Substitutions in a 70-residue minibinder against a bacterial pyrophosphokinase

The target is 2-amino-4-hydroxy-6-hydroxymethyldihydropteridine pyrophosphokinase from Desulfobacterales.

Target sequence: MNHWAYLSIGSNMGARFENCCNGLKALCADGSVRMAAVSPFYETAPVDFQEQAWFVNAAAKIHTALAPADLFRKMQSVQTAAGRTSGGRRFGPRVLDLDIIFYEDRVMRTPELTIPHERMHKRRFVLQPICDIDPTVLHPVLGQEVKALLNRLNKEEQPIRTCSFDCSF
Starting binder sequence: PPPPLSEDEEYEEALRLQDRFLARSGEFAALAEAHAGDPDLVRHYEDLMEELEREVRRIVRERRERRARQ

In silico complex, binder last:
């Protein structure tokens, strides 16, 4: 396994922490993905729809031999198995949401995949957990470390709270 | 030599680079999809997207080297 990637994980439906934790375990189950680090988990307020439950979010650093498209398809399979509902509102309830944030220093776009994630630099719930793993990860287009990107945000507009959950691998 | 860009100016340039990459790469992806029945055209647009990736990485590397010399 000679490639590294950073993933963002989230859930706002059901047993949110368990959904994230079981999703990460499922991603690693066949040996094609190895978990290198998992961040602390956070609760994050829904910003678009007040009736939504709060999200649980974390980041994971992985190692894999899968190419970006194959990794994406595997992540989609894990989300489907967890019961993600198609056709919901953009920010509506989600059993499991997995995104590729970085895949090494790759810069690429296909109809289904954009790397680095197009909006990660605006999202505290993505940047804070990645910073907890490694604040020095460089954004390959913006040319800044994730710590610097995080410090540019207005954090009062994106409240998060730490969780005491632990996911063993 | 001209004065170095501020940290905010560097960031704004980087955002514009990202926007141009996403827009231009999206155009090539749409053209590849529109010509999905022609494998040579699909490959041509995919090659153009790969060339864009190399150019973006070159630009970012040059900006980092410029800043490191200041």
């Amino acid at each position: 396994m000679n490639h590294w990637a950073y993933l963002s994980i989230g859930s706002n439906m059901g047993a949110r922490f368990e959904n994230c934790c079981n999703g990460l375990k499922a991603l690693c189950a066949d040996g094609s993905v190895r978990m290198a680090a998992v961040s602390p988990f956070y609760e994050t307020a829904p910003v678009d729809f007040q009736e939504q439950a709060w999200f649980v979010n974390a980041a994971a650093k992985i190692h894999t031999a899968l190419a970006p498209a194959d990794l994406f398809r595997k992540m989609q399979s894990v989300q489907t198995a967890a019961g993600r509902t198609s056709g919901g509102r953009r920010f509506g309830p989600r059993v499991l949401d997995l995104d590729i944030i970085f895949y090494e220093d790759r810069v690429m776009r296909t109809p289904e995949l954009t790397i680095p994630h197009e909006r990660m630099h605006k999202r505290r719930f993505v940047l804070q957990p990645i910073c907890d793993i490694d604040p020095t990860v460089l954004h390959p287009v913006l040319g800044q470390e994730v710590k610097a990107l995080l410090n540019r945000l207005n954090k009062e507009e994106q409240p998060i709270r730490t969780c005491s959950f632990d996911c063993s691998f | 030599p001209p004065p170095p860009l501020s940290e905010d100016e560097e960031y704004e340039e980087a955002l514009r680079l990202q926007d141009r990459f996403l827009a231009r790469s999206g155009e090539f992806a749409a053209l590849a999809e529109a010509h999905a029945g022609d494998p040579d055209l699909v490959r041509h647009y995919e090659d153009l997207m790969e060339e864009l990736e190399r150019e973006v990485r070159r630009i970012v590397r040059e900006r980092r080297e410029r800043r490191a010399r200041q």

Every structure and every outcome described here comes from a structure prediction model, not from a measurement, and may not reflect real binding.

1. The first candidate carries two substitutions in helix 1 of the binder, S25Q and A29S. In the starting design, S25 only grazes the target's R109, and A29 has no lasting contact. If S25Q and A29S are applied together, predicted binding goes up. Q25 now reaches lightly along V107, M108 and R109, while S29 comes near R109, T110 and P111. Elsewhere, the binder's R57 settles against the target's D105, and L22 gives up a backbone hydrogen bond to R109. A likely reason is that longer or more polar side chains give this end of the helix more to offer a partly polar strand, though the pair can't be separated. Both substitutions join the baseline.

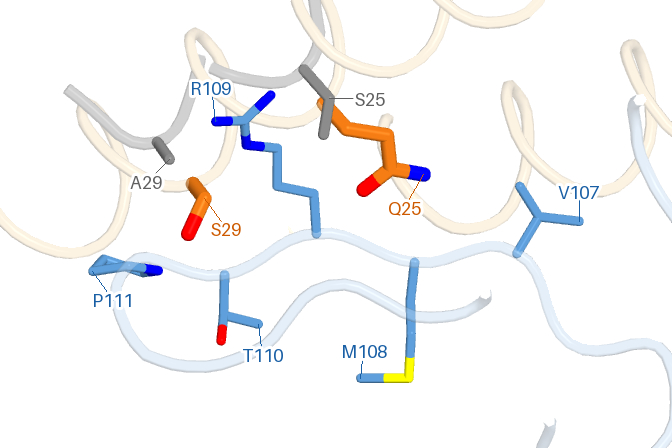
S25Q and A29S, with the old side chains in gray, the new ones in orange, and target residues V107, M108, R109, T110 and P111 in blue. In every panel, a dashed line is a polar contact in that particular model; a bond that most other predictions lack is treated as absent in the text.

2. The next candidate combines Y11Q and E33L, both in helix 1. In the baseline, Y11 lies against the target's Q144 and R152, and E33 makes a slight contact with P111. Owing to Y11Q and E33L, the modelled complex weakens severely. Q11 keeps R152 but loses Q144, and L33 touches nothing steadily. L22 also lets go of E118, and R57 ends up near the target's R106, a pairing of like charges. The loss of the broad aromatic ring at position 11 probably matters, but with two changes made at once the blame can't be assigned. The baseline stays as it was.

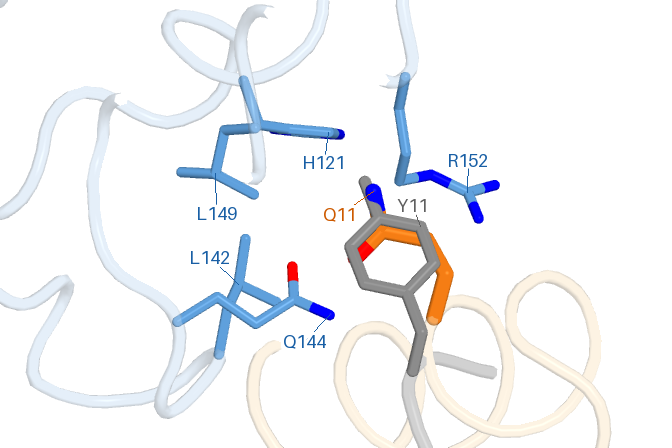
Y11Q, shown with target residues H121, L142, Q144, L149 and R152.

3. Now a proline, E7P, early in helix 1. The baseline's E7 makes only a light contact with the target's R152. Binding was evaluated computationally for E7P, which neither helps nor hurts the prediction. P7 makes the same sort of light contact with R152. The acid appears to contribute little here despite its charge, so there is little to lose. The baseline keeps E7.

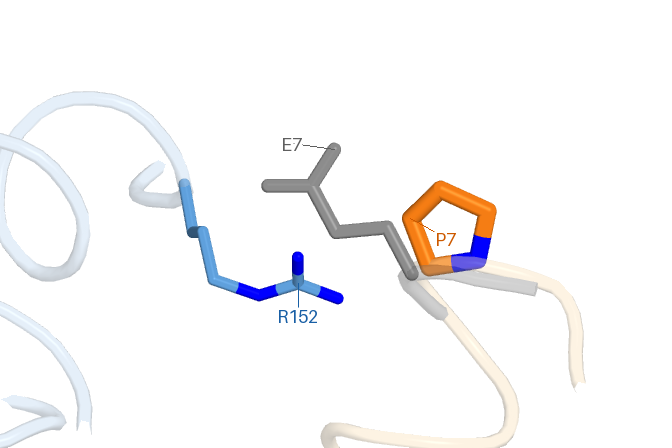
E7P, shown with target residue R152.

4. We cross to helix 2 for E53M. In the baseline, E53 does several jobs: it lies against R106 and V107, forms a salt bridge with R106, and hydrogen-bonds through its side chain to the backbone of V107. The verdict on E53M is reduced binding, as predicted. M53 still covers R106 and V107, but an uncharged side chain can't replace the salt bridge, and the hydrogen bond goes too. Q18 gains a hydrogen bond to H139, while L22 loses E118. The lost charge pairing is the likeliest cause. E53 remains in the baseline.

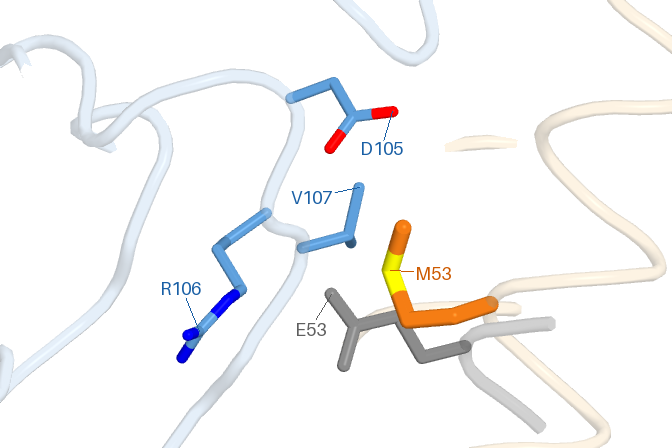
E53M, shown with target residues D105, R106 and V107.

5. Back in helix 1, the substitution is A14R. A14 is a small residue resting on the target's L142. If A14R is applied to the binder, predicted binding goes down. That may seem surprising, because R14 still rests on L142 and adds a side-chain hydrogen bond to the backbone of V141. The contacts alone don't explain the drop. One inference is that a large, charged side chain pays a price for sitting against a greasy leucine. The baseline keeps A14.

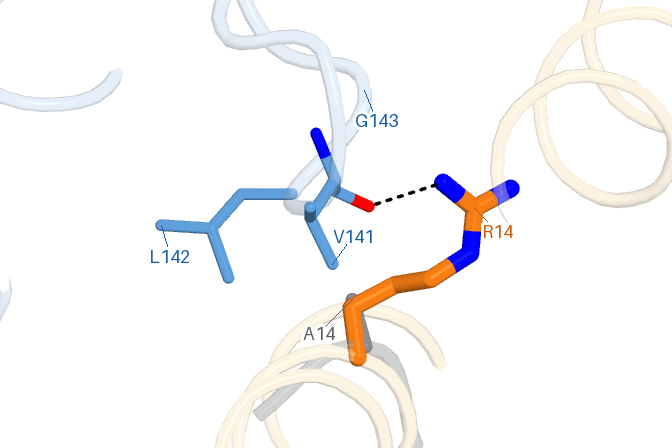
A14R, shown with target residues V141, L142 and G143.

6. The next candidate is L22F, in the middle of helix 1. L22 rests on the target's R109, T114 and E118. Owing to L22F, the modelled complex strengthens. F22 covers more ground: V107, R109, T114, I115, P116 and E118. Q25 also gains side-chain hydrogen bonds to the backbones of V107 and M108 and lies against M108, while F21 loses its contact with V107. The larger, flat aromatic ring probably fills this patch better than leucine does. F22 joins the baseline.

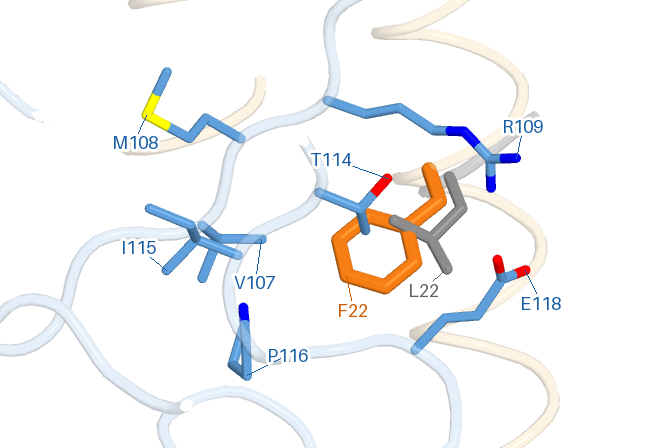
L22F, shown with target residues V107, M108, R109, T114, I115, P116 and E118.

7. Position 11 comes up again, this time as Y11F, which removes only the hydroxyl group. In the current baseline, Y11 lies against R152. Binding was evaluated computationally for Y11F, which neither helps nor hurts the prediction. F11 touches Q144, L149 and R152, while F22 loses P116. The aromatic ring is still there, so the hydroxyl seems to be dispensable. The baseline keeps Y11.

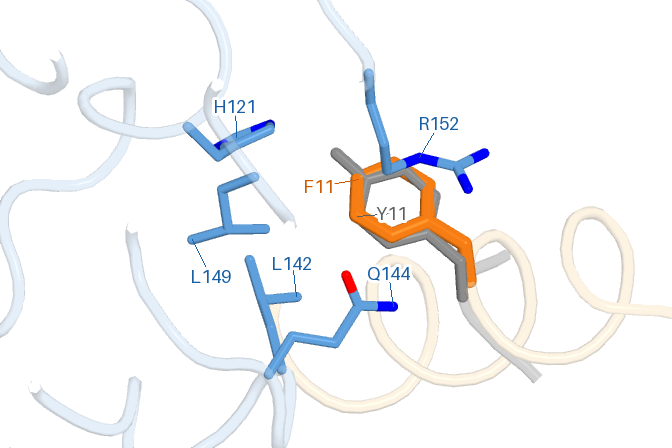
Y11F, shown with target residues H121, L142, Q144, L149 and R152.

8. D38N lies in the loop between the helices, where D38 has no steady contact with the target. The verdict on D38N is unchanged binding, as predicted. N38 touches nothing either. Some contacts do shift at a distance: Q25 loses its hydrogen bond to the backbone of M108, and S29 moves off T110. Removing a negative charge this far from the target seems to matter little. D38 stays in the baseline.

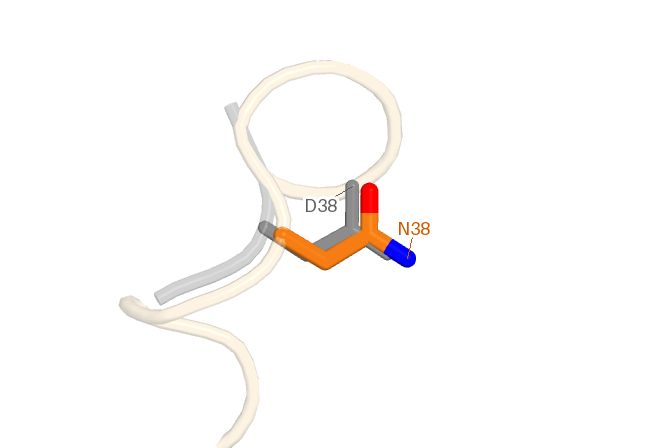
D38N, with no target residue close enough to be drawn.

9. L17A trims a side chain in helix 1 that rests on the target's V141. If L17A is applied to the binder, predicted binding stays flat. A17 is too short to keep a steady contact. Y11 picks up Q144, while Q25 loses its hydrogen bond to the backbone of M108, S29 loses T110 and V56 loses V107. Perhaps V141 tolerates the loss because Q18 and V60 also cover it in the baseline. The baseline keeps L17.

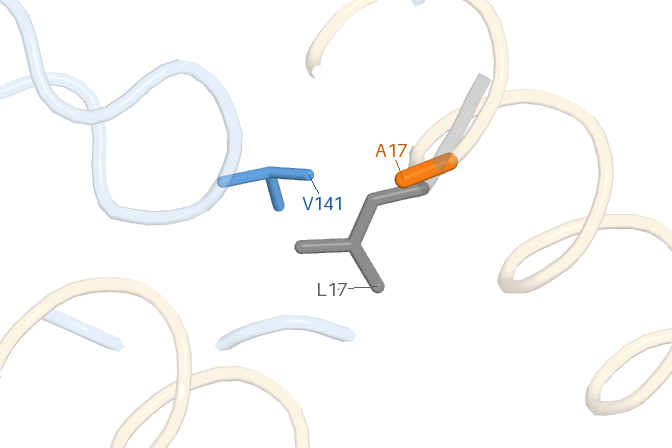
L17A, shown with target residue V141.

10. This candidate makes two helix 1 positions greasier at once, A14L and Q18L. A14 rests on L142; Q18 rests on V141 and hydrogen-bonds to H139. Owing to A14L and Q18L, the modelled complex weakens. L14 stays on L142, and L18 spreads over H139, V141 and L142. Y11 gains L142 and Q144, and F21 gains V107. Against that, the hydrogen bond to H139 disappears, Q25 loses both of its backbone hydrogen bonds, and F22 loses P116. Lost polar contacts may outweigh the added greasy ones, but the two changes can't be told apart. Neither is kept.

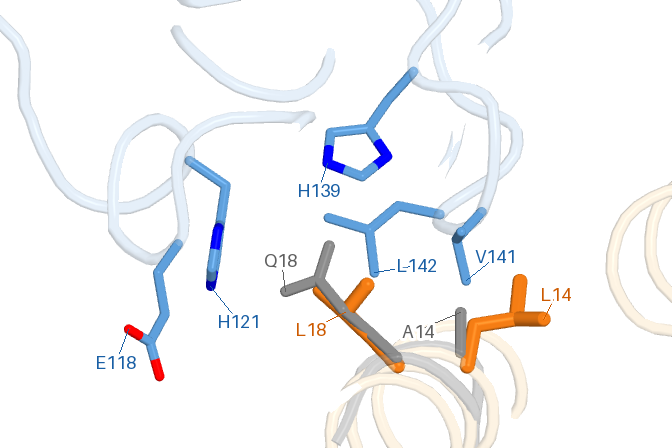
A14L and Q18L, shown with target residues E118, H121, H139, V141 and L142.

11. The next pair is F22Y in helix 1 and R57D in helix 2. F22 covers the wide patch from V107 to E118, and R57 forms a salt bridge and a side-chain hydrogen bond with D105, although R106 is close by with the same charge. Binding was evaluated computationally for F22Y with R57D, which hurts the prediction badly. Y22 hydrogen-bonds to the backbones of I115 and P116 but packs only on R109, T114 and E118. D57 has no steady contact, and Q25 loses both backbone hydrogen bonds. Swapping a positive charge for a negative one opposite D105 is a plausible cause, though F22Y may share the blame. The baseline stands.

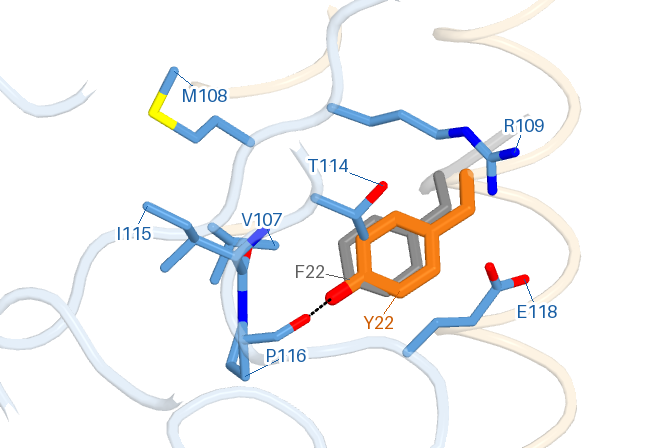
F22Y, shown with target residues V107, M108, R109, T114, I115, P116 and E118.

12. V60K puts a charge in helix 2, where V60 rests on P140 and V141. The verdict on V60K is sharply reduced binding, as predicted. The model finds no arrangement it trusts for this variant, so there are no new contacts to interpret. The simplest inference is that a long, charged lysine is a poor match for a nonpolar spot. V60 stays.

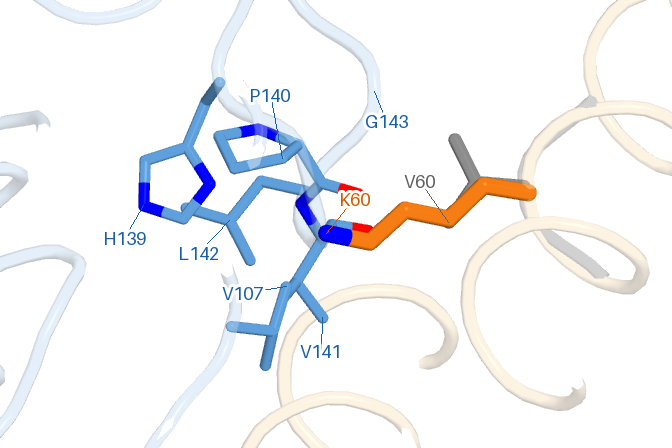
V60K, laid onto the earlier design's pose, with target residues V107, H139, P140, V141, L142 and G143.

13. E46Q also sits in helix 2, but E46 has no steady contact with the target. If E46Q is applied to the binder, predicted binding stays flat. Q46 makes no steady contact either, so losing the charge here seems to be of little consequence. The baseline keeps E46.

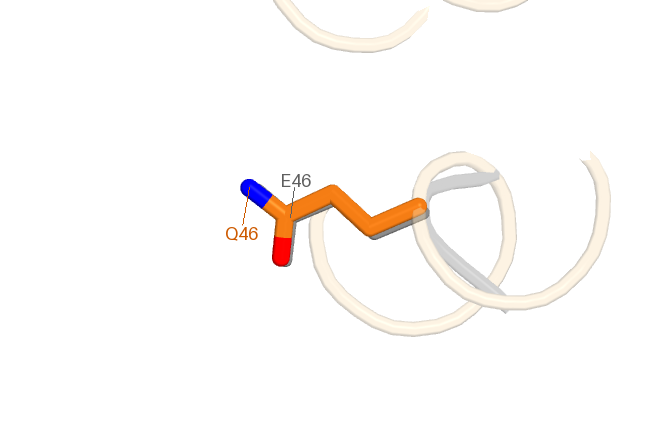
E46Q, with no target residue close enough to be drawn.

14. Position 22 returns with F22W, a larger aromatic in place of the phenylalanine that covers V107, R109, T114, I115, P116 and E118. Owing to F22W, the modelled complex weakens. W22 holds on to R109, T114, P116 and E118 but loses V107 and I115, and S29 loses T110. Tryptophan's extra bulk probably fits this patch less well. F22 remains.

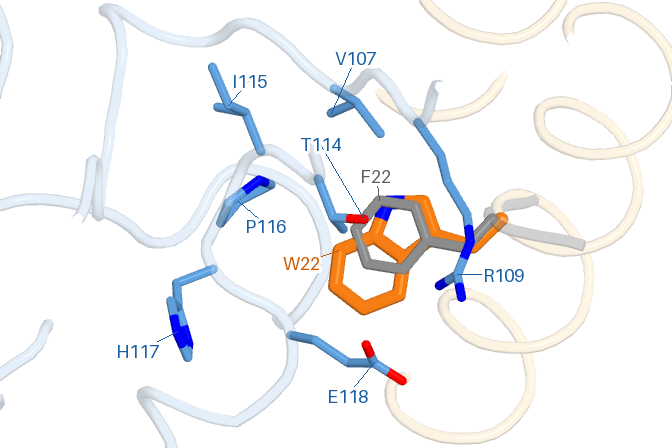
F22W, shown with target residues V107, R109, T114, I115, P116, H117 and E118.

15. V60I is a gentler change at position 60, adding just one carbon to the valine that rests on P140 and V141. Binding was evaluated computationally for V60I, which hurts the prediction. I60 keeps V141 but loses P140. L17 also comes off V141, and F22 loses P116 and E118. Space may be tight here, so that even a slightly larger side chain disturbs its neighbors. V60 stays.

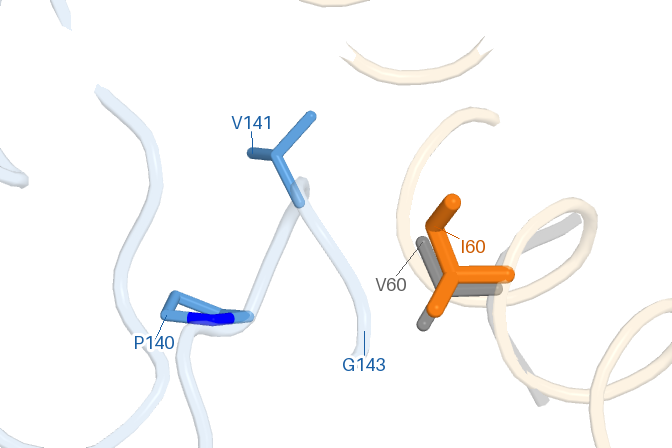
V60I, shown with target residues P140, V141 and G143.

16. F21V shrinks a helix 1 side chain that has no steady target contact in the baseline. The verdict on F21V is improved binding, as predicted. V21 lightly touches V107, and Q25 now lies against R109. Yet Q25 also loses hydrogen bonds to the backbones of M108 and R109, and V56 loses V107. These mixed contacts don't clearly explain the gain; a smaller side chain may simply sit more easily here. V21 joins the baseline.

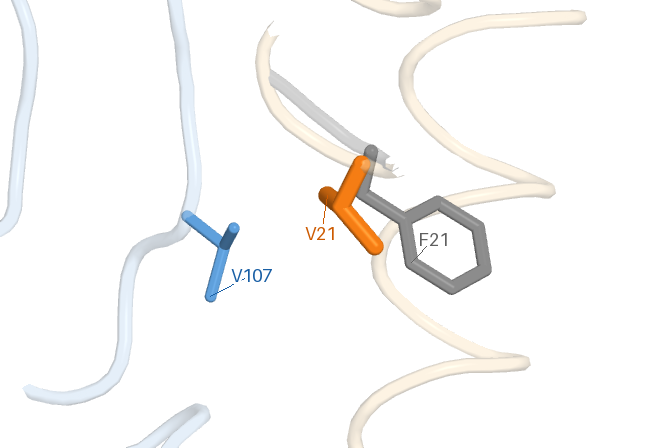
F21V, shown with target residue V107.

The best design overall is this last one, carrying S25Q, A29S, L22F and F21V. It is predicted to be far better than the starting design.

Final binder sequence: PPPPLSEDEEYEEALRLQDRVFARQGEFSALAEAHAGDPDLVRHYEDLMEELEREVRRIVRERRERRARQ

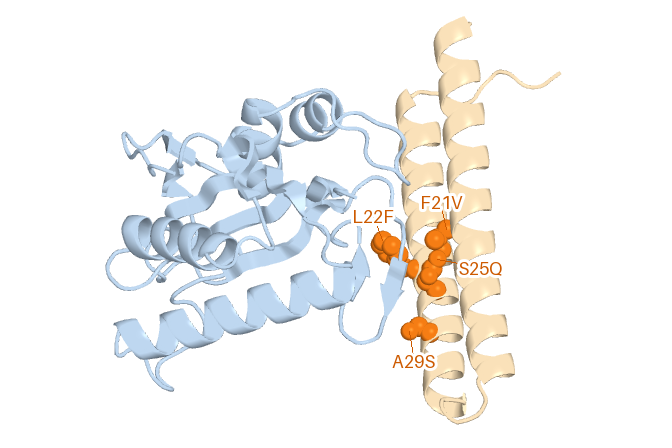
The whole final complex, with the target in pale blue, the binder in pale orange, and the side chains that differ from the start as orange spheres.

So what does this target want from a binder? The predictions favor a phenylalanine at position 22, set against R109, T114, I115, P116 and E118. Leucine and tryptophan both do worse there; tyrosine was seen only alongside R57D, so its own effect is open. Position 21 favors valine over phenylalanine, for reasons the contacts leave unclear. Glutamine at 25 and serine at 29 help as a pair.

Charge matters around D105 and R106. E53 pairs with R106, and methionine is a poorer substitute. R57 pairs with D105, and the predictions advise against an acid there, with the caution that R57D was tested only together with F22Y.

Around V141 and L142, the predictions favor modest, uncharged side chains. Position 60 wants valine: lysine is far worse, and even isoleucine loses ground. Position 14 is best left as alanine, since arginine hurts and leucine fared poorly in a pair with Q18L. That same pair hints that Q18, with its hydrogen bond to H139, is worth keeping. L17 can be trimmed to alanine at no predicted cost.

At position 11, near Q144 and R152, tyrosine and phenylalanine serve equally well, so an aromatic ring looks like the safe choice; glutamine did badly, though only in company with E33L. Positions 7, 38 and 46 tolerate the changes tried, and offer little leverage. R64 and R67 both reach the backbone of G143 in the final model, but neither was varied, so their importance remains untested.